# Interface substitutions in an antibody Fv against a DUF35 domain-containing protein

Target, a DUF35 domain-containing protein or one domain of it: MTVARFWRKIPQRYNLVGTKCETCGRHFFPPRTFCPDCRRNGKIVDHKFAGFGTIVTYSVIQTEPDQFASPGPYVLAIIKLDEGPQMTSQIICDPKDVKIGMRVRSVFRRIATDGESGIIHYGTKFVPVE

Starting Fv: VH: QVQLVQSGAEVKKPGASVKVSCKAFGYTFTSSYIHWVRQAPGQGLEWVGWINPSSGKTNYAQKFQGRVTMTRDTSISTAYMELSRLRSDDTAVYYCARSGGPFIGWLRLDYWGQGTMVTVSS VL: DIQMTQSPSSVSASVGDRVTIACRASQSINFLLNWYQQRPGKAPQLLIYALFQLASGVPSRFSGSGSGTDFTLTINSLQPEDFATYYCQQAYSSTWTFGGGTKLEIK

The two are predicted to dock like this:
């Protein structure tokens, strides 16, 4: 079974692995190889983000995308992770319930089906925190 | 490796039509939209529209409505843009570009063809 | 259609400089703003999508910021290969539009 080899190419957003500068404490997502604030004095290490954050802004997209298993209204948001960095992701919720400032947590969900092969791609999405 | 390969340069007279082709390689052709973007010499980029290769649905910029027709042939993974009633200000490089990829790919143009120069002159 | 206005239309800068390029939308596009780089004689290439997401292979000296109607592309520590024209593009409406472009010339 060859499905496993395709998922090994998942971008870092699907694993929530970024970086942290140990000199200034700033976190980066996507990962950075240097700290722009500390420059030569920075010490960059890998950091696995906890997966909690807050919605900064969102847009309800009515376009039906081919890549999604569940077409229909799509909530796309900028999420500020608790560690500081912002990222863009789907919020899985009723669009009527989404609001700025809402607390969200990461989940691992189906994001696309690979055309005629039928290979399912998974990645990080966010859900409201209860 | 995604690649979009376009047909060769065209020289046309005012009032004629041109049909530019865009052949897709390295991905499932029907899984992503094909957009067309043009660029007049020394000028900026201008969005013409898109086609959904799966359904054949299209959406055109208002400026081109009534003059552009986008089609595709899924058996050869090829998209087409036909522009009619050409005039000298249609002289441009015409690019095809894919909007695809695993995360919000329909909201960006991640791979572009090499461009097709269309010259309209008497 | 949503009009996208870029400024400046051109800029000259030296290697190592920080450069900023502004893009303004005629109405809110939330964060659905992309940036493309076009080197002379080449097709455009995706640089940044959805405000600040770097496209694959794009160096971290590039960053995007802004919200609503006002957006900025920043290039830290300008390199000779950054000589190009930069275009913003909104993906908010059903009809997409590009900014007029900003030509970056390296001194």
């Amino acid at each position: 079974m060859t499905v496993a080899r395709f998922w090994r190419k998942i971008p870092q957003r699907y694993n929530l692995v970024g970086t942290k500068c140990e000199t200034c404490g700033r976190h980066f997502f996507p990962p950075r190889t240097f700290c722009p604030d500390c420059r030569r004095n920075g010490k960059i290490v890998d950091h696995k983000f906890a997966g909690f954050g807050t919605i900064v802004t969102y847009s309800v997209i009515q376009t039906e995308p081919d890549q999604f298993a569940s077409p229909g209204p799509y909530v796309l948001a900028i999420i500020k992770l608790d560690e500081g960095p912002q990222m863009t992701s789907q919020i899985i919720c009723d669009p009527k319930d989404v609001k700025i400032g809402m607390r969200v947590r990461s989940v691992f969900r189906r994001i696309a089906t690979d055309g005629e092969s039928g290979i399912i791609h998974y990645g990080t999405k966010f859900v409201p925190v209860e | 490796q995604v690649q979009l390969v376009q047909s060769g340069a065209e020289v046309k007279k005012p009032g004629a039509s041109v049909k530019v082709s865009c052949k897709a390689f390295g991905y499932t052709f029907t899984s992503s939209y094909i957009h067309w973007v043009r660029q007049a010499p020394g000028q900026g980029l201008e969005w013409v529209g898109w086609i959904n290769p799966s359904s054949g649905k299209t959406n055109y910029a208002q400026k081109f409505q009534g003059r552009v027709t986008m089609t595709r042939d899924t058996s050869i993974s090829t998209a087409y843009m036909e522009l009619s009633r050409l005039r000298s200000d249609d002289t441009a490089v015409y690019y095809c570009a894919r909007s695809g990829g695993p995360f919000i790919g329909w909201l960006r143009l991640d791979y572009w063809g090499q461009g097709t120069m269309v010259t309209v002159s008497s | 259609d949503i009009q996208m206005t870029q400024s400046p239309s051109s800029v000259s800068a030296s290697v190592g400089d920080r450069v900023t390029i502004a893009c303004r939308a005629s109405q809110s596009i939330n964060f659905l703003l992309n940036w493309y780089q076009q080197r002379p004689g080449k097709a455009p290439q995706l640089l940044i999508y959805a405000l600040f997401q770097l496209a694959s292979g794009v160096p971290s000296r590039f960053s995007g910021s802004g919200s609503g109607t006002d957006f900025t592309l920043t290039i830290n520590s300008l390199q000779p290969e950054d000589f190009a024209t930069y275009y913003c593009q909104q993906a908010y409406s059903s009809t997409w539009t590009f900014g007029g472009g900003t030509k970056l010339e390296i001194k």

The site spans two stretches of target strands, T57 to I61 and Y74 to I78, together with Q86 to Q90, I111 and K125. L76 and I78 offer hydrophobic surface, while a neighboring loop carries the acidic E64 and D66. Binder residues take the prefix H: (heavy chain) or L: (light chain), and target residues take none. Numbering is sequential along each chain.

Initially, H:F103 and H:I104 of CDR-H3 lie against L76, while L:F31 and L:F52 cover I78 and its surroundings. All structures and outcomes here reflect a computational prediction, and none is a laboratory measurement. Each mutant is compared with the parent, the best design up to that point, which only a positive result replaces.

## The heavy-chain loops and CDR-L1

The first mutant combines H:Y33N and H:N52R. Both original residues graze D66, and the tyrosine also grazes E64. The predicted effect is neutral. H:N33 has no stable contact, and H:R52 only brushes T63, E64 and D66, so its complementary charge appears to go unused.

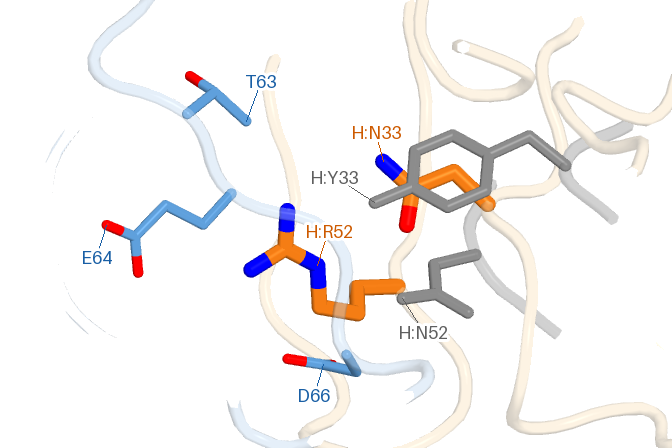
H:N52R and H:Y33N near T63, E64 and D66, with old side chains in gray, new ones in orange and target residues in blue. Here and below, any dashes link polar atoms that lie close in one sampled model; a bond that most other predictions lack is treated as absent in the text.

H:S31F replaces a serine at the fringe of D66 and Q67, and H:I104W enlarges a residue resting on L76. Together they leave the prediction essentially unchanged. H:F31 meets Q67 and T113 to G115, and H:W104 reaches Y74, L76, S89 and Q90. However, H:F103 loses T88 and S89, which may offset these gains.

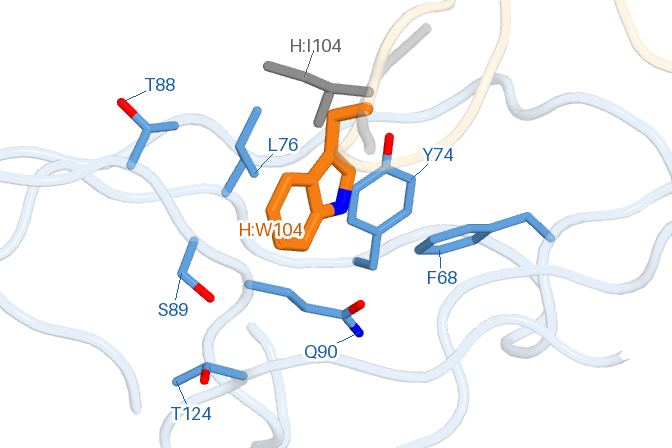
H:I104W among Y74, L76, T88, S89 and Q90.

H:W106G removes a ring lying against P65, F68 and Y74, while L:N30G removes a side chain at a position hydrogen-bonded to T57 and the Y58 backbone. The predicted effect is negative, and the Fv can no longer be placed reliably. Lost contacts and more flexible loops are plausible causes, but neither substitution is isolated.

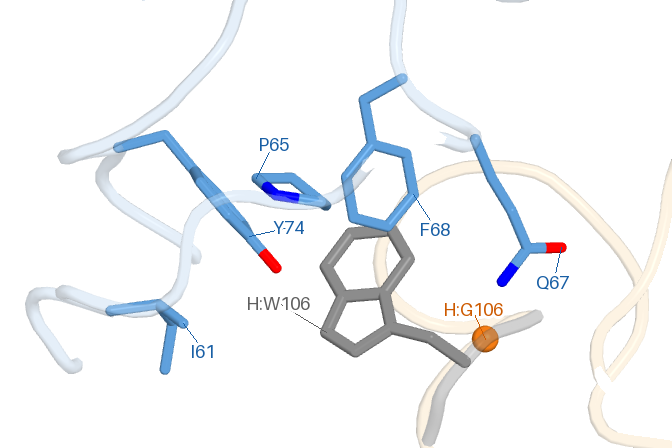
H:W106G beside P65, F68 and Y74.

H:T30E puts an acid where threonine lightly touches D66. The result is neutral. The glutamate makes no lasting contact, consistent with a position outside the working interface.

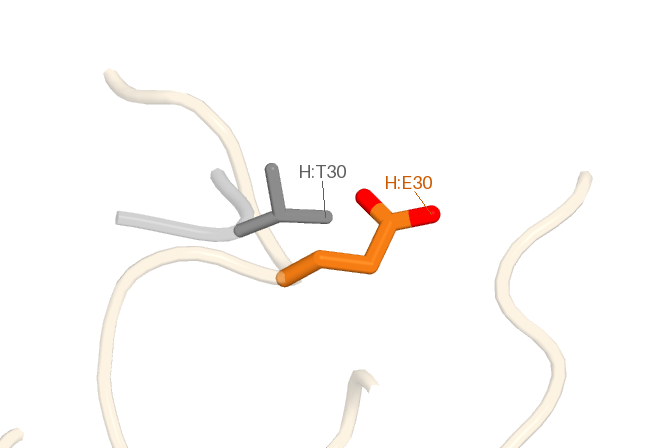
H:T30E, with no target residue near enough to draw.

## CDR-L2 and the Q86 to T88 strand

L:Q53F exchanges a glutamine that hydrogen-bonds to R13 and T88 for an aromatic ring. The predicted effect is positive, and this mutant becomes the parent. L:F53 lies across I78, Q86, M87 and T88. The Fv shifts, bringing H:P102 onto I111 and moving H:F103 from T88 and S89 to F68 and Y74. Burying the surface around I78 and M87 probably outweighs the lost hydrogen bonds.

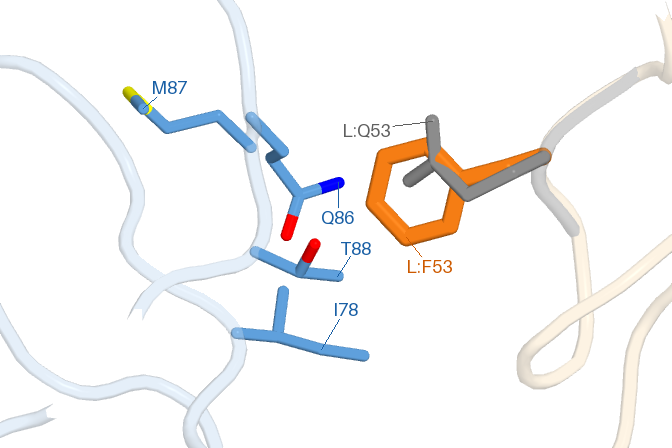
L:Q53F against I78, Q86, M87 and T88, with the old binder overlaid on the new pose.

## CDR-H3 and the surrounding loops

H:S31D alters a residue loosely touching Q67 and D114, and H:F103P removes a ring that contacts F68, Y74, Q90, I111 and K125. For this pair the predicted effect is negative. Proline retains only Y74 and Q90, while H:D31 hydrogen-bonds to target H121 but sits near the like-charged D114. Reduced packing, repulsion or both could be responsible, and a new salt bridge from H:K57 to D66 does not compensate.

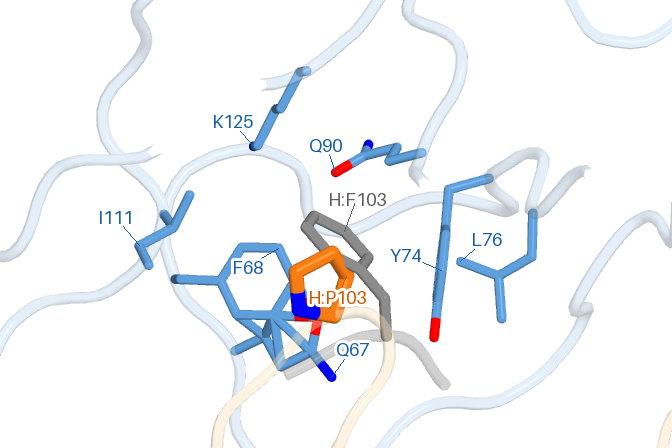
H:F103P among F68, Y74, Q90, I111 and K125.

H:Y33F takes the hydroxyl from the tyrosine that skims E64 and D66. Its predicted effect is negligible. The ring now rests on P65, a peripheral contact that seems to add little.

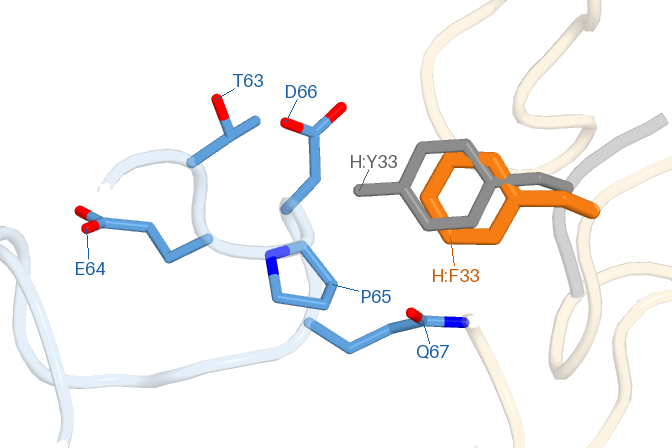
H:Y33F beside E64, P65 and D66.

H:S54K changes a serine at the edge of D66, and H:P102G removes the proline lying on I111. The effect on the prediction is negative. The lysine approaches D66 and Q67 without forming a salt bridge, and the glycine merely brushes F68. Losing the proline's packing and rigidity may explain this, despite new hydrogen bonds to Y74 from H:F103 and H:W106, though the lysine could also contribute.

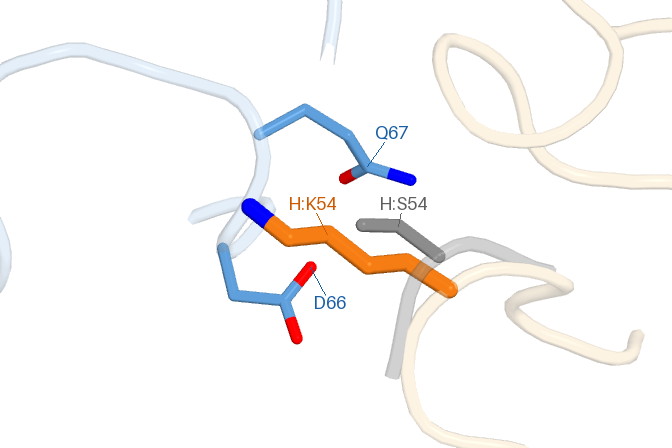
H:S54K near D66 and Q67.

H:N52R, at a residue grazing D66 and Q67, now accompanies L:F53H, which replaces the ring covering I78 and Q86 to T88. The predicted effect is negative. H:R52 forms a salt bridge with D66, but L:H53 keeps only T88, to which it hydrogen-bonds, and the pose shifts. Because H:N52R is tolerated in the earlier pairing, the more polar ring at L:53 is the likelier cause.

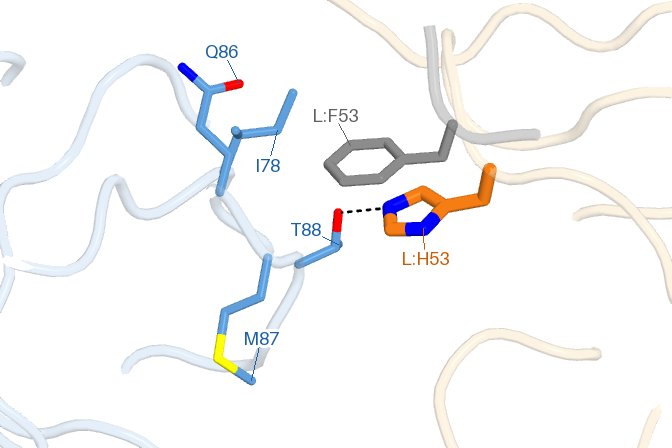
L:F53H facing I78, Q86, M87 and T88.

H:L107I swaps a leucine in marginal contact with I61 and L76 for its isomer. The predicted effect is strongly negative. H:I107 settles against L76, while H:P102 loses I111 and H:F103 loses F68. Branching next to the backbone may distort the loop, but the contacts alone do not explain so large a penalty.

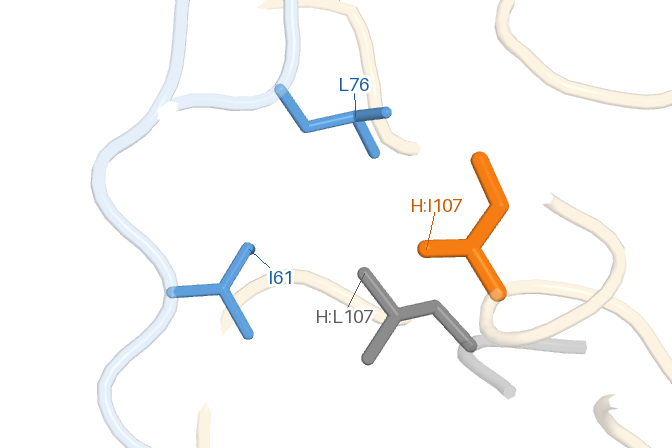
H:L107I next to I61 and L76.

H:S31R and H:Y33V alter two lightly engaged residues, the serine near Q67 and D114 and the tyrosine near E64 and D66. A large negative effect is predicted, and no dependable pose emerges. Without one, the cause remains unclear.

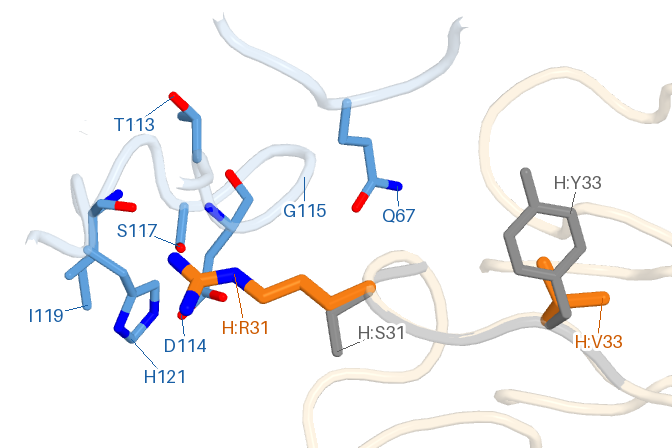
H:Y33V and H:S31R overlaid on the parent's pose, with Q67, D114 and target H121.

H:I104V shortens the side chain that lies on L76 and T88. The outcome is neutral. Valine keeps both contacts and adds S89. As the Fv shifts, new contacts with D114, Q67 and D66 apparently balance those CDR-H3 loses with I111, F68 and Y74.

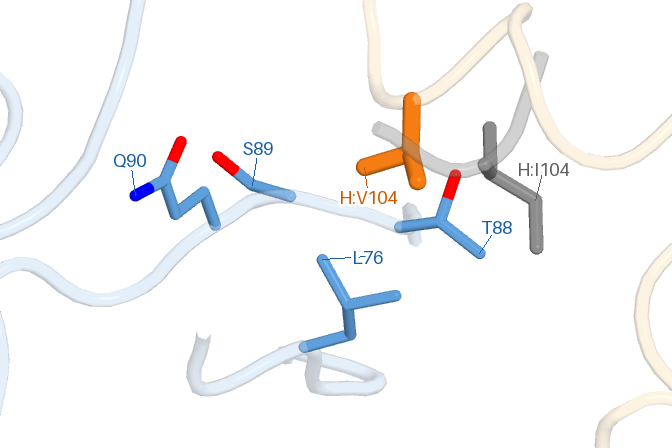
H:I104V beside L76, T88, S89 and Q90.

## CDR-H3, the light chain and the T57 to I61 strand

The same H:I104V, at the residue contacting L76 and T88, is next paired with L:N30T, whose asparagine hydrogen-bonds to S59 and the Y58 backbone. The predicted effect is positive, and both substitutions enter the parent. Valine again adds S89, and a shifted pose turns H:P102 toward R13 and H:F103 toward R13 and F29. L:T30 keeps the S59 hydrogen bond and also presses against that residue. Since valine alone is neutral, threonine appears to make the difference in this background, perhaps by offering both a hydroxyl and a methyl group.

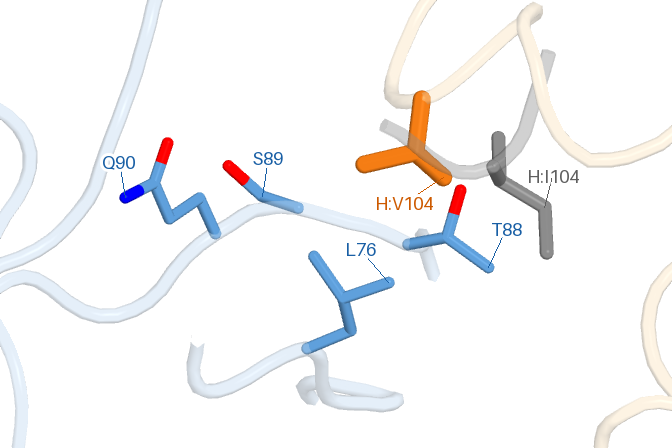
H:I104V in the paired mutant, with L76, T88, S89 and Q90.

H:W106R replaces a tryptophan resting on F68, and L:S94Q lengthens a serine with no consistent target contact. The prediction hardly moves. Arginine grazes D66 and Y74, and glutamine grazes Q62 to E64, while H:P102 returns to I111. The tryptophan therefore seems dispensable in this parent.

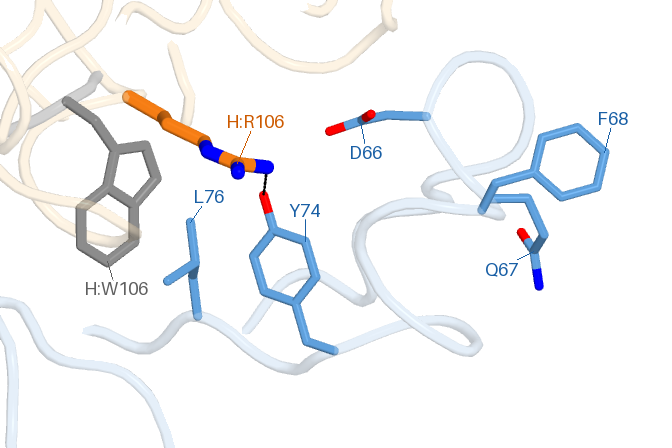
H:W106R near D66, F68 and Y74.

H:W106R, again removing the ring on F68, is combined with H:L107F at a leucine now seated on L76. This pair has a positive predicted effect and is carried forward. H:R106 only skims E64 and Y74, whereas H:F107 spans I61 and L76. In the shifted pose, H:F103 leaves R13 and F29 for L76, S89 and Q90. Fuller coverage of the hydrophobic strand surface is a plausible reason, although neither substitution is tested alone.

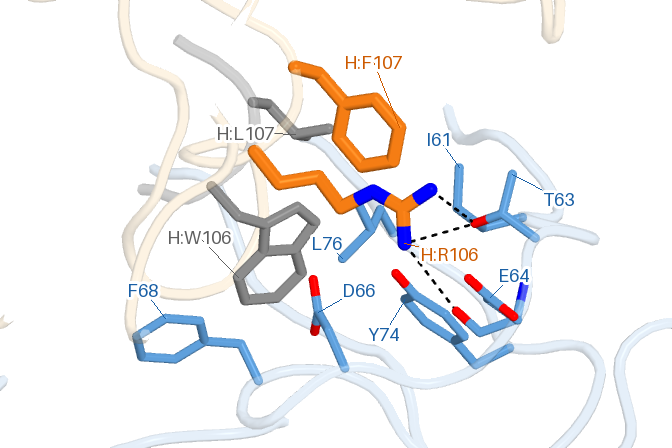
H:W106R and H:L107F with I61, E64, Y74 and L76.

H:Y33V and H:R106Y change residues in glancing contact with the target, the tyrosine at E64 and D66 and the arginine at E64 and Y74. Their predicted effect is negative. H:V33 brushes Q67, and H:Y106 lies against Q67 and F68, but the Fv moves and H:F103 loses L76, S89 and K125. The loop contacts seem a poor exchange for these.

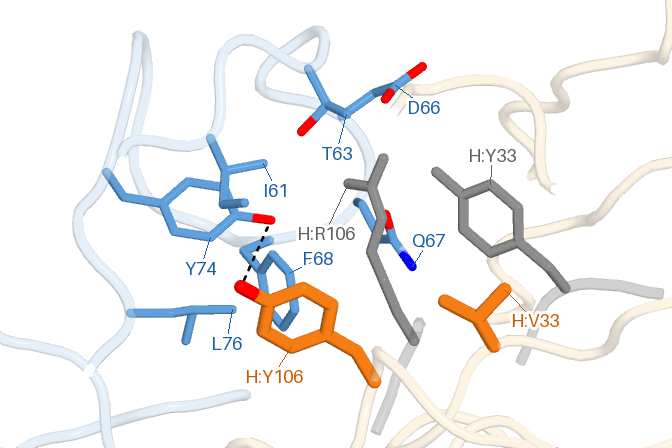
H:R106Y and H:Y33V near D66, Q67, F68 and Y74.

## The whole interface

The best design carries H:I104V, H:W106R, H:L107F, L:N30T and L:Q53F. It is predicted to be far better than the starting Fv, with moderate confidence in the modelled interface.

Final Fv: VH: QVQLVQSGAEVKKPGASVKVSCKAFGYTFTSSYIHWVRQAPGQGLEWVGWINPSSGKTNYAQKFQGRVTMTRDTSISTAYMELSRLRSDDTAVYYCARSGGPFVGRFRLDYWGQGTMVTVSS VL: DIQMTQSPSSVSASVGDRVTIACRASQSITFLLNWYQQRPGKAPQLLIYALFFLASGVPSRFSGSGSGTDFTLTINSLQPEDFATYYCQQAYSSTWTFGGGTKLEIK

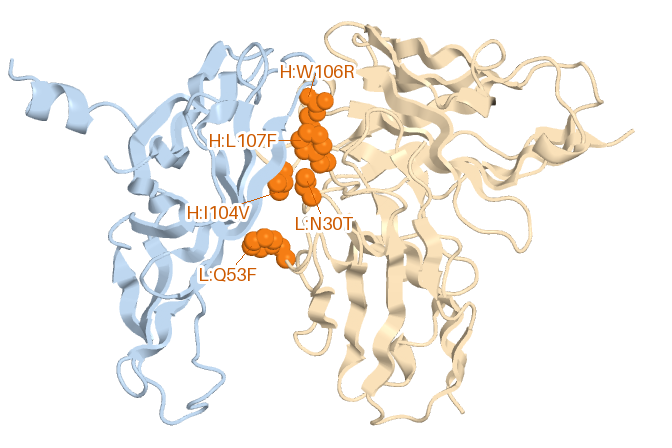
The final complex, with the target in pale blue, the binder in pale orange and side chains that differ from the start as orange spheres.

The predictions favor hydrophobic, largely aromatic coverage of the target's strands. In CDR-H3, H:F103 spans L76, S89, Q90, I111 and K125, supported by proline at H:102 on I111 and phenylalanine at H:107 on I61 and L76. Valine suffices at H:104 against T88. In the light chain, L:F31, L:F52 and L:F53 surround I78, with the ring at L:53 supported by a single substitution and the other two untested. A compact hydrogen-bonding threonine suits L:30 beside S59.

The predictions disfavor isoleucine at H:107. On the weaker evidence of paired substitutions, they also argue against histidine at L:53, valine at H:33, proline at H:103, and glycine in place of contacting side chains. Added positive charge facing E64 and D66 shows no clear benefit of its own, and contacts with that loop are not expected to repay a loss of packing on the strands.